The target is a bacterial protein annotated as containing a putative ATP-dependent zinc protease domain. The site is a surface made mostly of beta strands, where acidic and basic side chains surround an exposed proline, and the binder is a nanobody.

Target sequence: MHLLKSLPLALLLSATALPAAIAETSGPVYGWIEKGLIQPENIPVKIKLDTGALTSSLDAKDLQRFERDGDEWVRFNVELTDGDTGKLVDSPFERRVVRNVKVRGAGGAERRPVVMMQICIGKRIYDEEFSLKNRSKMNYPVLIGRRTLGRLGLVDVSRTFTVDPKCARSNAAR

Starting nanobody: DVQLQASGGGSVQAGGSLRLSCVASQNVSSFWAMGWYRQVPGSQRERVALILTDKLKYAGSVEGRFTISRDNAKNSIYLQMNNLKPEDSAVYYCRAWLRGAYWGQGTQVTVSS

The predicted pose of the binder on its target:
């Protein structure tokens, strides 16, 4: 029996000393509910940082598909409750459909459009895919899924509203 | 670029009426959505009325008193405001959607009790 057989076990213990660096991200820690600003008009929304969802979603009403220049497009209304005033604010959008996802529900299969939306969270603007739901009442009109959370930071389930969104205005001067 | 010119604001007694007008730099029939918003100091703009494709939407506080319409011949969007209340006092903004969203400048509405 050689002490050399214990060396591989000691190397495994040394490798376990590295997991603390892998477990720690350099990103900030957010609460499970935050404020965001939908771009470009800085529309305030309440967002849920949803570790149970892969893809982000947006509650969209009055969804209408159309074609423009060979591409599929969608028009929709985002009915938002202003978190500071409690007032309902409607915000119409039109966006190019980048893909469709099939979603099964109680009423059968549904194809949801996926669009790009820009949202300010903390000090950064995130340009992300959002699937559009067209028939639900939502306590949280924006759900941020794991695809975006991996770029955003850690979620602290004991905290809410940890940062105010303050991004430099996106100005594509035209 | 879409430019919107709002007008028709002013001072009126409670129970009175005003008609706001918004003249567009291009044909209003090309807009797929158009609306009127209002803002009091210290608050965000709130939707008052919206034409969304073929649907009309109103804030609950103005439903039955305000009417949004468009007039393609006059290239204009209107807000008819009846039975005005002091809480209707605000700066009113028209808004339109084509490929993007555009705001008009504000017009002040003041309702005295």
């Amino acid at each position: 029996m050689h002490l050399l057989k214990s060396l591989p076990l000691a190397l495994l213990l040394s490798a376990t000393a590295l997991p603390a660096a892998i477990a720690e991200t350099s990103g900030p820690v957010y609460g499970w509910i935050e404020k965001g600003l939908i771009q470009p008009e800085n529309i305030p929304v309440k967002i849920k940082l949803d570790t149970g969802a892969l893809t982000s979603s947006l509650d969209a009403k009055d969804l209408q598909r159309f074609e423009r220049d060979g591409d599929e497009w969608v028009r929709f209304n985002v009915e938002l409750t202003d978190g500071d005033t409690g007032k309902l604010v409607d915000s119409p959008f039109e966006r190019r459909v980048v893909r469709n996802v099939k979603v099964r529900g109680a009423g059968g299969a549904e194809r949801r459009p996926v669009v790009m939306m820009q949202i300010c969270i903390g000090k950064r603007i995130y340009d992300e895919e959002f699937s559009l739901k067209n028939r639900s009442k939502m306590n949280y009109p924006v759900l941020i899924g794991r695809r975006t959370l991996g770029r955003l930071g850690l979620v602290d389930v004991s905290r809410t509203f940890t940062v105010d969104p303050k991004c430099a205005r996106s100005n594509a001067a035209r | 670029d879409v430019q919107l010119q709002a007008s028709g604001g002013g001072s009126v007694q409670a129970g009175g009426s005003l008609r706001l007008s918004c003249v567009a730099s291009q044909n209003v029939s090309s807009f797929w959505a158009m609306g009127w918003y209002r803002q009091v100091p210290g608050s965000q703009r709130e939707r008052v009325a919206l034409i969304l494709t073929d649907k009309l939407k109103y804030a609950g506080s103005v439903e039955g008193r305000f009417t949004i319409s468009r007039d393609n011949a006059k290239n204009s969007i209107y807000l008819q405001m009846n039975n005005l209340k002091p809480e209707d006092s605000a700066v009113y903004y028209c808004r339109a959607w084509l490929r993007g969203a555009y705001w008009g400048q504000g017009t002040q509405v003041t309702v005295s009790s």

Every structure and outcome here is computed, and nothing has been measured. Numbering runs sequentially along each chain, without an antibody scheme.

In the starting model, the binder's W32, A33, L50, L52 and W97 gather around target P92. Farther out, the binder's R47, K55, K57 and R95 form salt bridges with target acids. Each trial mutates the best design so far, and only beneficial changes are carried forward.

Q: What happens with W32F in CDR1 and W97S in CDR3?

A: The pair is predicted to be deleterious. F32 still lies against target R75, P92, F93 and E94, but lacks the ring NH that hydrogen bonds to E94. The small S97 gives up tryptophan's packing and backbone hydrogen bond at target P92. The binder's L50 and L52 also leave that proline, although its R95 moves in.

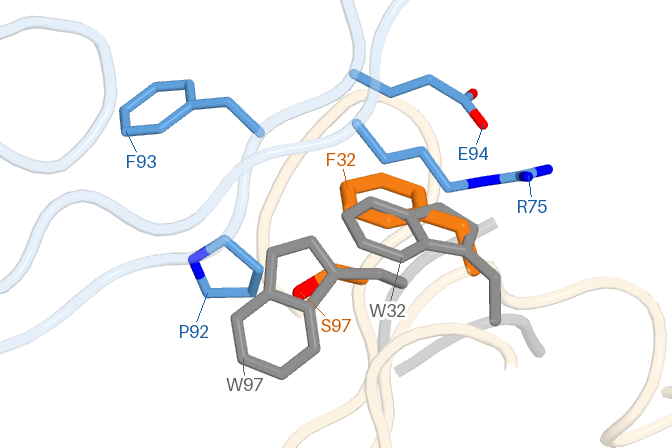
W32F and W97S beside target R75, P92, F93 and E94, with old side chains gray, new ones orange and target residues blue. Here and below, any dashes link polar atoms that lie close in one sampled model; a bond that most other predictions lack is treated as absent in the text.

Q: How does K57H in CDR2 fare?

A: It is predicted to be strongly deleterious. Lysine forms salt bridges with target D62 and E79, while the variant cannot be placed reliably on the target. Histidine, shorter and mostly uncharged, is probably a poor partner for two acids.

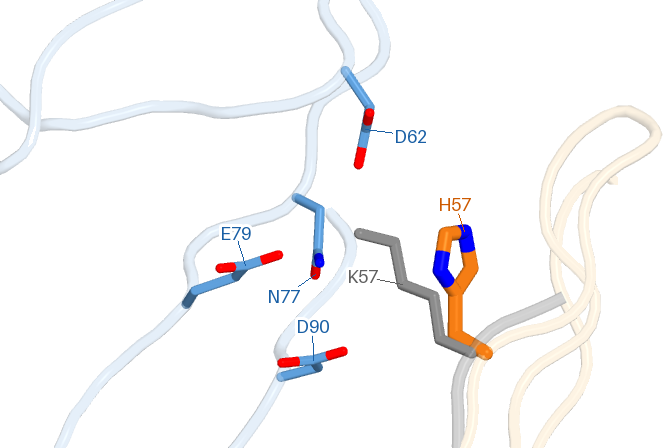
K57H laid onto the earlier pose, near target D62, N77, E79 and D90.

Q: What about K55V in CDR2 with R95L in CDR3?

A: This combination is predicted to be strongly deleterious, and no dependable binding mode emerges. Hydrophobic side chains cannot replace the salt bridges from K55 to target D62 and from R95 to target E41. Either loss could be responsible.

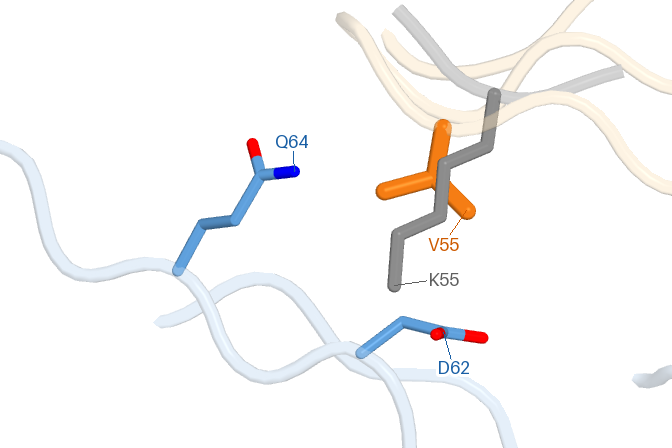
K55V with target D62 and Q64.

Q: What does A101Y do in CDR3?

A: The mutation is predicted to be neutral, so it is not kept. Alanine only grazes target E41, whereas tyrosine rests against target P40 and F93. Extra contact does not automatically improve a design.

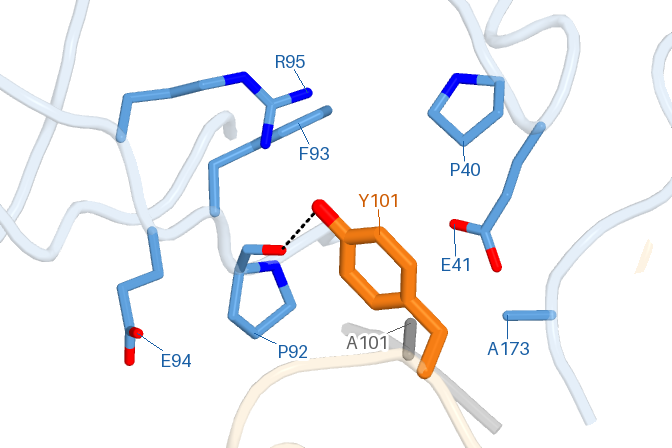
A101Y among target residues including P40, E41 and F93.

Q: How do the CDR3 mutations R99K and A101V work together?

A: They are predicted to be deleterious. R99 lies against target R68, despite their like charges, and forms a salt bridge with target D69. Lysine keeps the charge but holds no lasting contact. V101 brushes target E41 just as alanine does, so the lost arginine seems the likelier cause, though it is not tested alone.

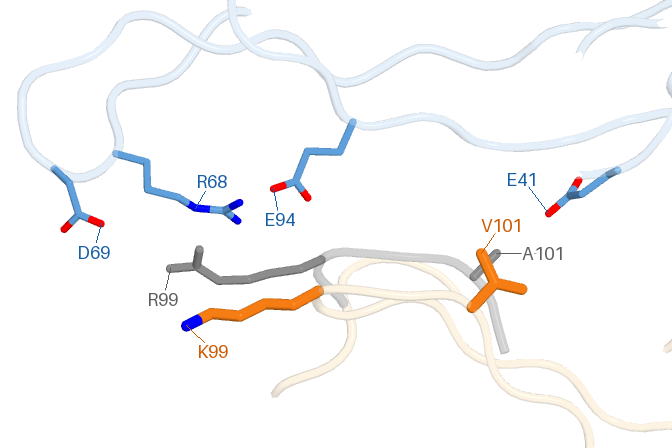
R99K and A101V with target E41, R68, D69 and E94.

Q: What comes of two tyrosines, K57Y and R99Y?

A: The result is predicted to be strongly deleterious, with no trustworthy placement of the binder. Neutral rings cannot reproduce the salt bridges from K57 to target D62 and E79, or from R99 to target D69. This fits a need for charge at position 57, although the two effects cannot be separated.

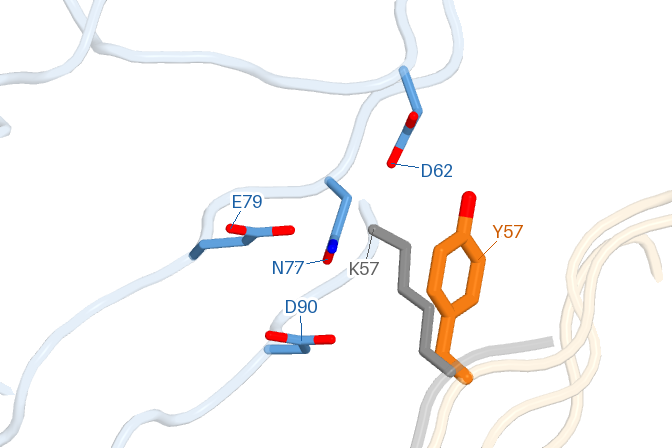
K57Y laid onto the earlier pose, near target D62, N77, E79 and D90.

Q: What is the effect of T53D in CDR2?

A: It is predicted to be neutral. Aspartate hydrogen bonds to target Q64 as threonine does, suggesting that either polar side chain can serve. New hydrogen bonds elsewhere, to target N42 and S91, bring no clear gain, and the starting design stays.

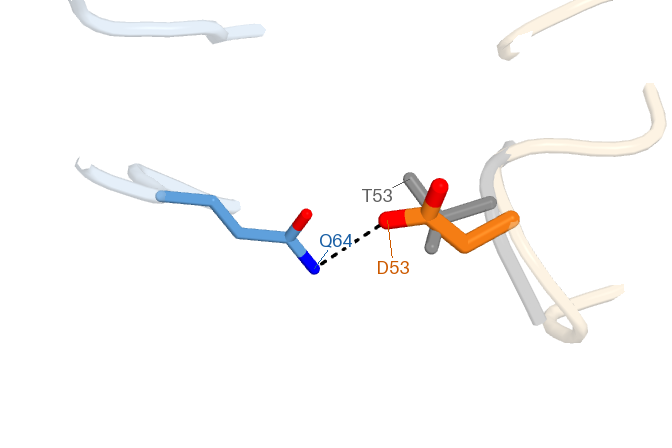
T53D beside target Q64.

Q: How does L98Y in CDR3 turn out?

A: This mutation is predicted to be beneficial and joins the best design so far. Leucine only skims target R68 and E94, and tyrosine has no consistent target contact, so the contacts do not explain the gain.

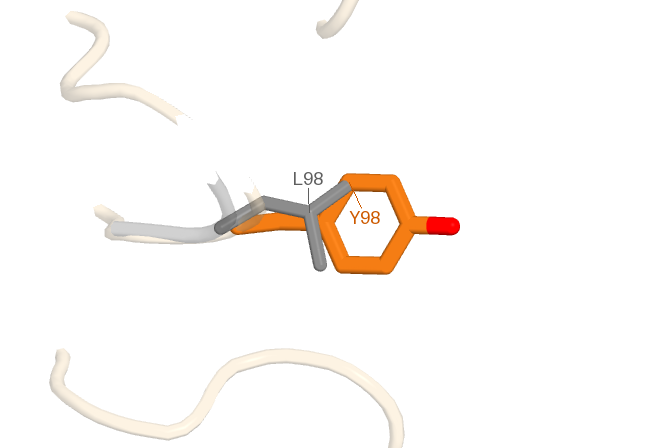
L98Y, with no target residue close enough to draw.

Q: What does K57H do with Y98 in place?

A: Once more, it is predicted to be strongly deleterious. The binder shifts, and H57 sits against target V89 and D90, hydrogen bonding to the latter. That apparently cannot make up for losing the salt bridges to target D62 and E79, along with the one from binder R95 to target E41.

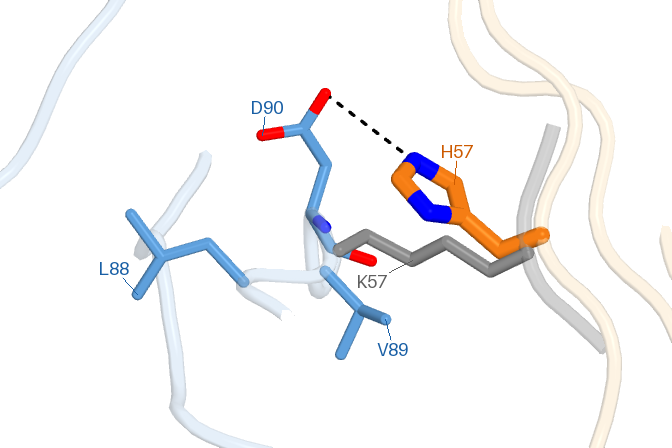
K57H near target L88, V89 and D90, with the old binder laid onto the new pose.

Q: What if W32F is paired with G100R in CDR3?

A: Together they are predicted to be deleterious. F32 keeps its packing but loses the hydrogen bond to target E94, and R100 finds no steady partner where glycine lightly touches that same residue. Binder W97 also loses its hydrogen bond to target P92, and binder R99 its packing against target R68.

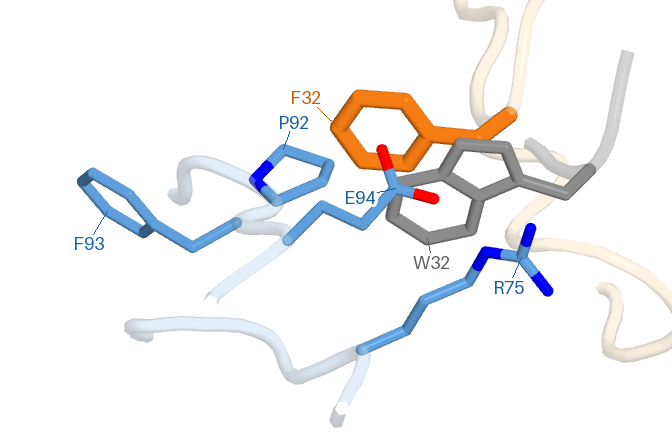
W32F against target R75, P92, F93 and E94.

Q: And G100R by itself?

A: Alone, it is predicted to be strongly deleterious. Arginine again makes no lasting contact, and binder R47 even gains packing against target L88, so the contacts offer little explanation. The loop may need glycine's small size or backbone freedom. The milder result of the previous pair also cautions against blaming W32F there.

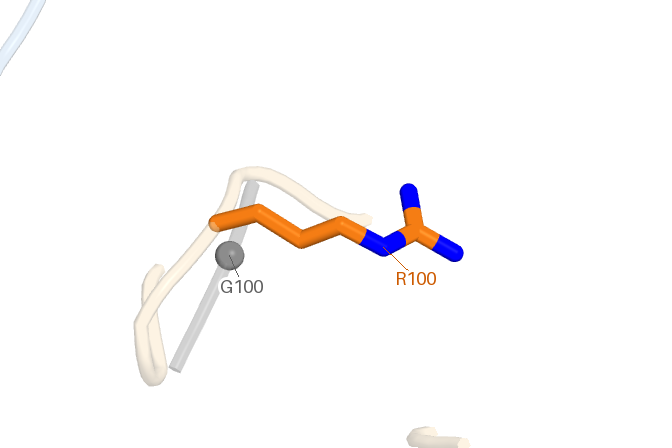
G100R, with no target residue near enough to show.

Q: What follows from L52F in CDR2 combined with W97S?

A: The pair is predicted to be beneficial, and both mutations are carried forward with Y98. L52 touches target D62 and P92, while the broader F52 also covers target R75, F76 and N77. S97 gives up the hydrogen bond to the backbone of target P92, but binder R95 now makes one. Binder R47 gains packing against target L88, and W103 a hydrogen bond to target E41. The wider aromatic contact plausibly helps, but neither mutation is tested alone.

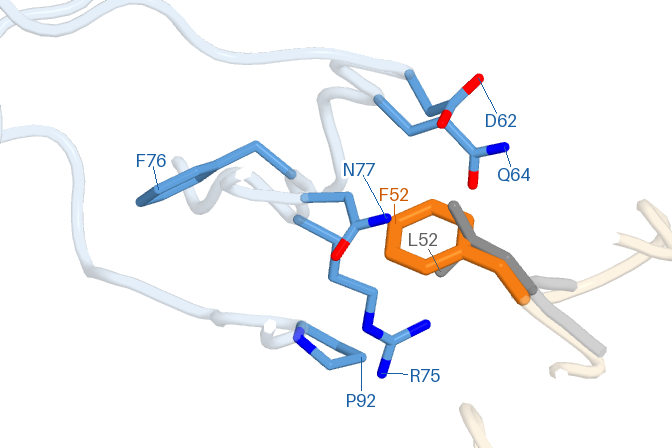
L52F with target D62, Q64, R75, F76, N77 and P92.

Q: How do W32F and G100R behave in this new background?

A: Here they are predicted to be strongly deleterious, and the model yields no reliable complex. Beforehand, W32 covers its usual patch and hydrogen bonds to target E94, while G100 has no stable contact. Given its earlier result, G100R could account for the drop without any contribution from W32F.

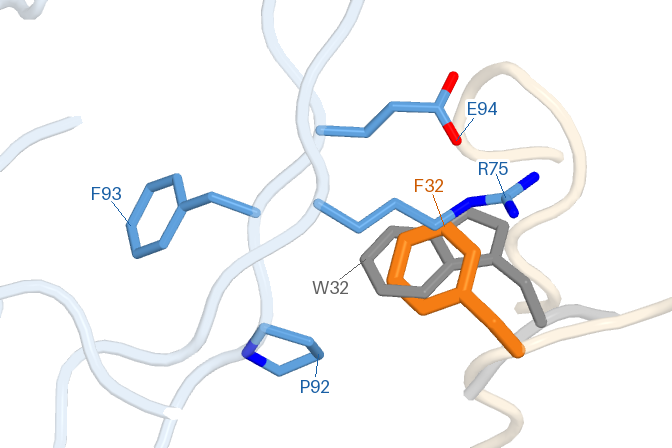
W32F shown with target R75, P92, F93 and E94.

Q: What about Y98R in CDR3?

A: The swap is predicted to be strongly deleterious. Tyrosine now grazes target E94, and arginine merely grazes target R68 and E94. Binder R99 gains a salt bridge to target D69, but framework R47 loses its backbone pairing and packing with target L88. Position 98 may act indirectly, through loop shape or the way the binder sits.

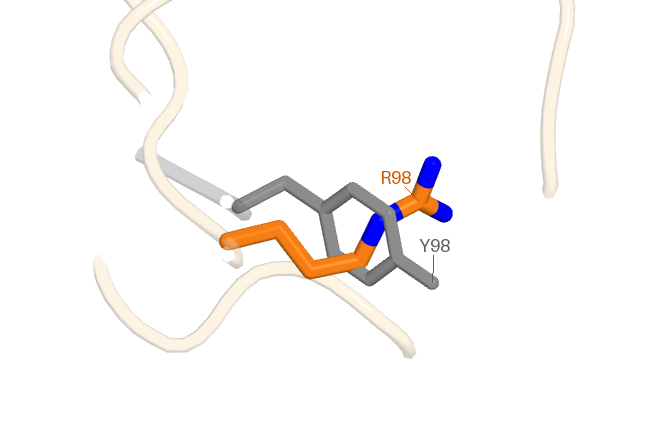
Y98R, with no target residue within drawing range.

Q: What does G100R do as a single mutation alongside F52 and S97?

A: It is again predicted to be strongly deleterious. Neither glycine nor arginine engages the target steadily, yet the binder loses packing from R47 to target L88 and from L50 to target P92, plus W103's hydrogen bond to target E41. These scattered losses suggest an indirect disturbance of the fit.

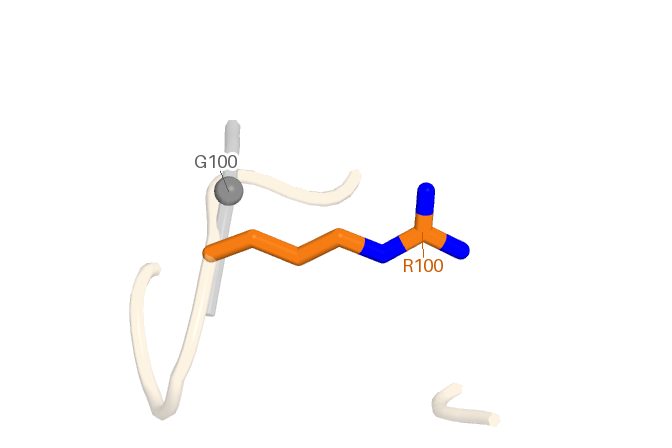
G100R, with no target residue close enough to appear.

Q: How does R95H in CDR3 compare?

A: Histidine is predicted to be deleterious. Arginine forms a salt bridge with target E41, hydrogen bonds to target S91 and the P92 backbone, and leans on that proline. H95 retains only the packing, probably for lack of reach and charge. Binder W103 also leaves target E41, and new framework contacts with target K87 and D90 do not compensate.

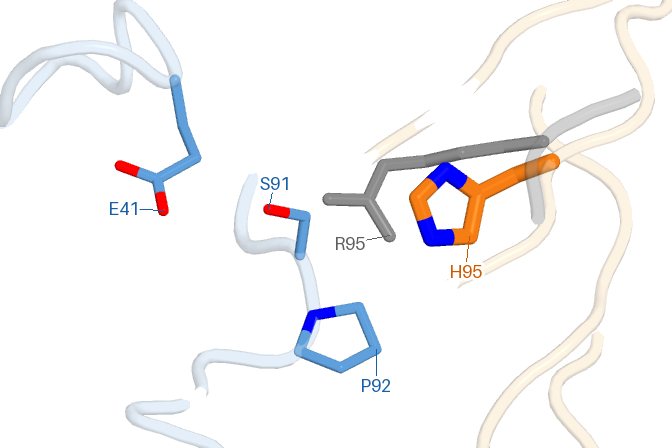
R95H with target E41, S91 and P92.

The best design overall carries L52F, W97S and L98Y, a set predicted to be strongly beneficial relative to the start.

Final nanobody: DVQLQASGGGSVQAGGSLRLSCVASQNVSSFWAMGWYRQVPGSQRERVALIFTDKLKYAGSVEGRFTISRDNAKNSIYLQMNNLKPEDSAVYYCRASYRGAYWGQGTQVTVSS

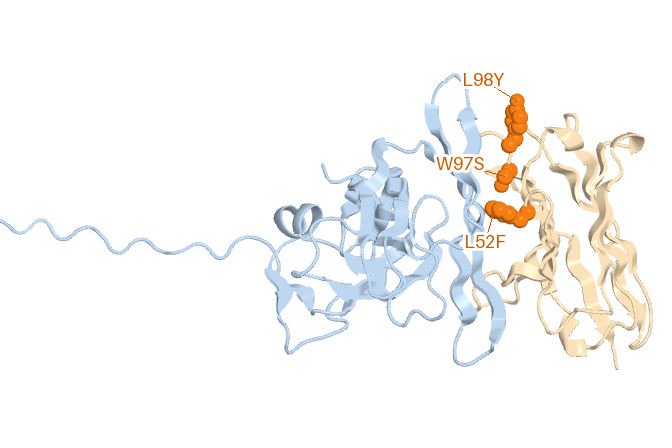
The whole final complex, with the target pale blue, the binder pale orange and the side chains changed by L52F, W97S and L98Y as orange spheres.

Against this target, the predictions favor a nonpolar cluster over target P92, supplied by the binder's W32, A33, L50 and F52. Phenylalanine at 52 is favored together with serine at 97, and no trial containing W32F improves on tryptophan. Around that core, the models favor long, positive side chains facing acids: binder K57 at target D62 and E79, and binder R95 at target E41. Binder K55 and R47 add salt bridges to target D62 and D90, though their individual worth is untested. Position 53 accepts threonine or aspartate as a partner for target Q64.

In CDR3, the predictions favor tyrosine at 98 and glycine at 100, even though both scarcely meet the target. They argue against arginine at either position, and against trading the charges at 57 and 95 for neutral side chains.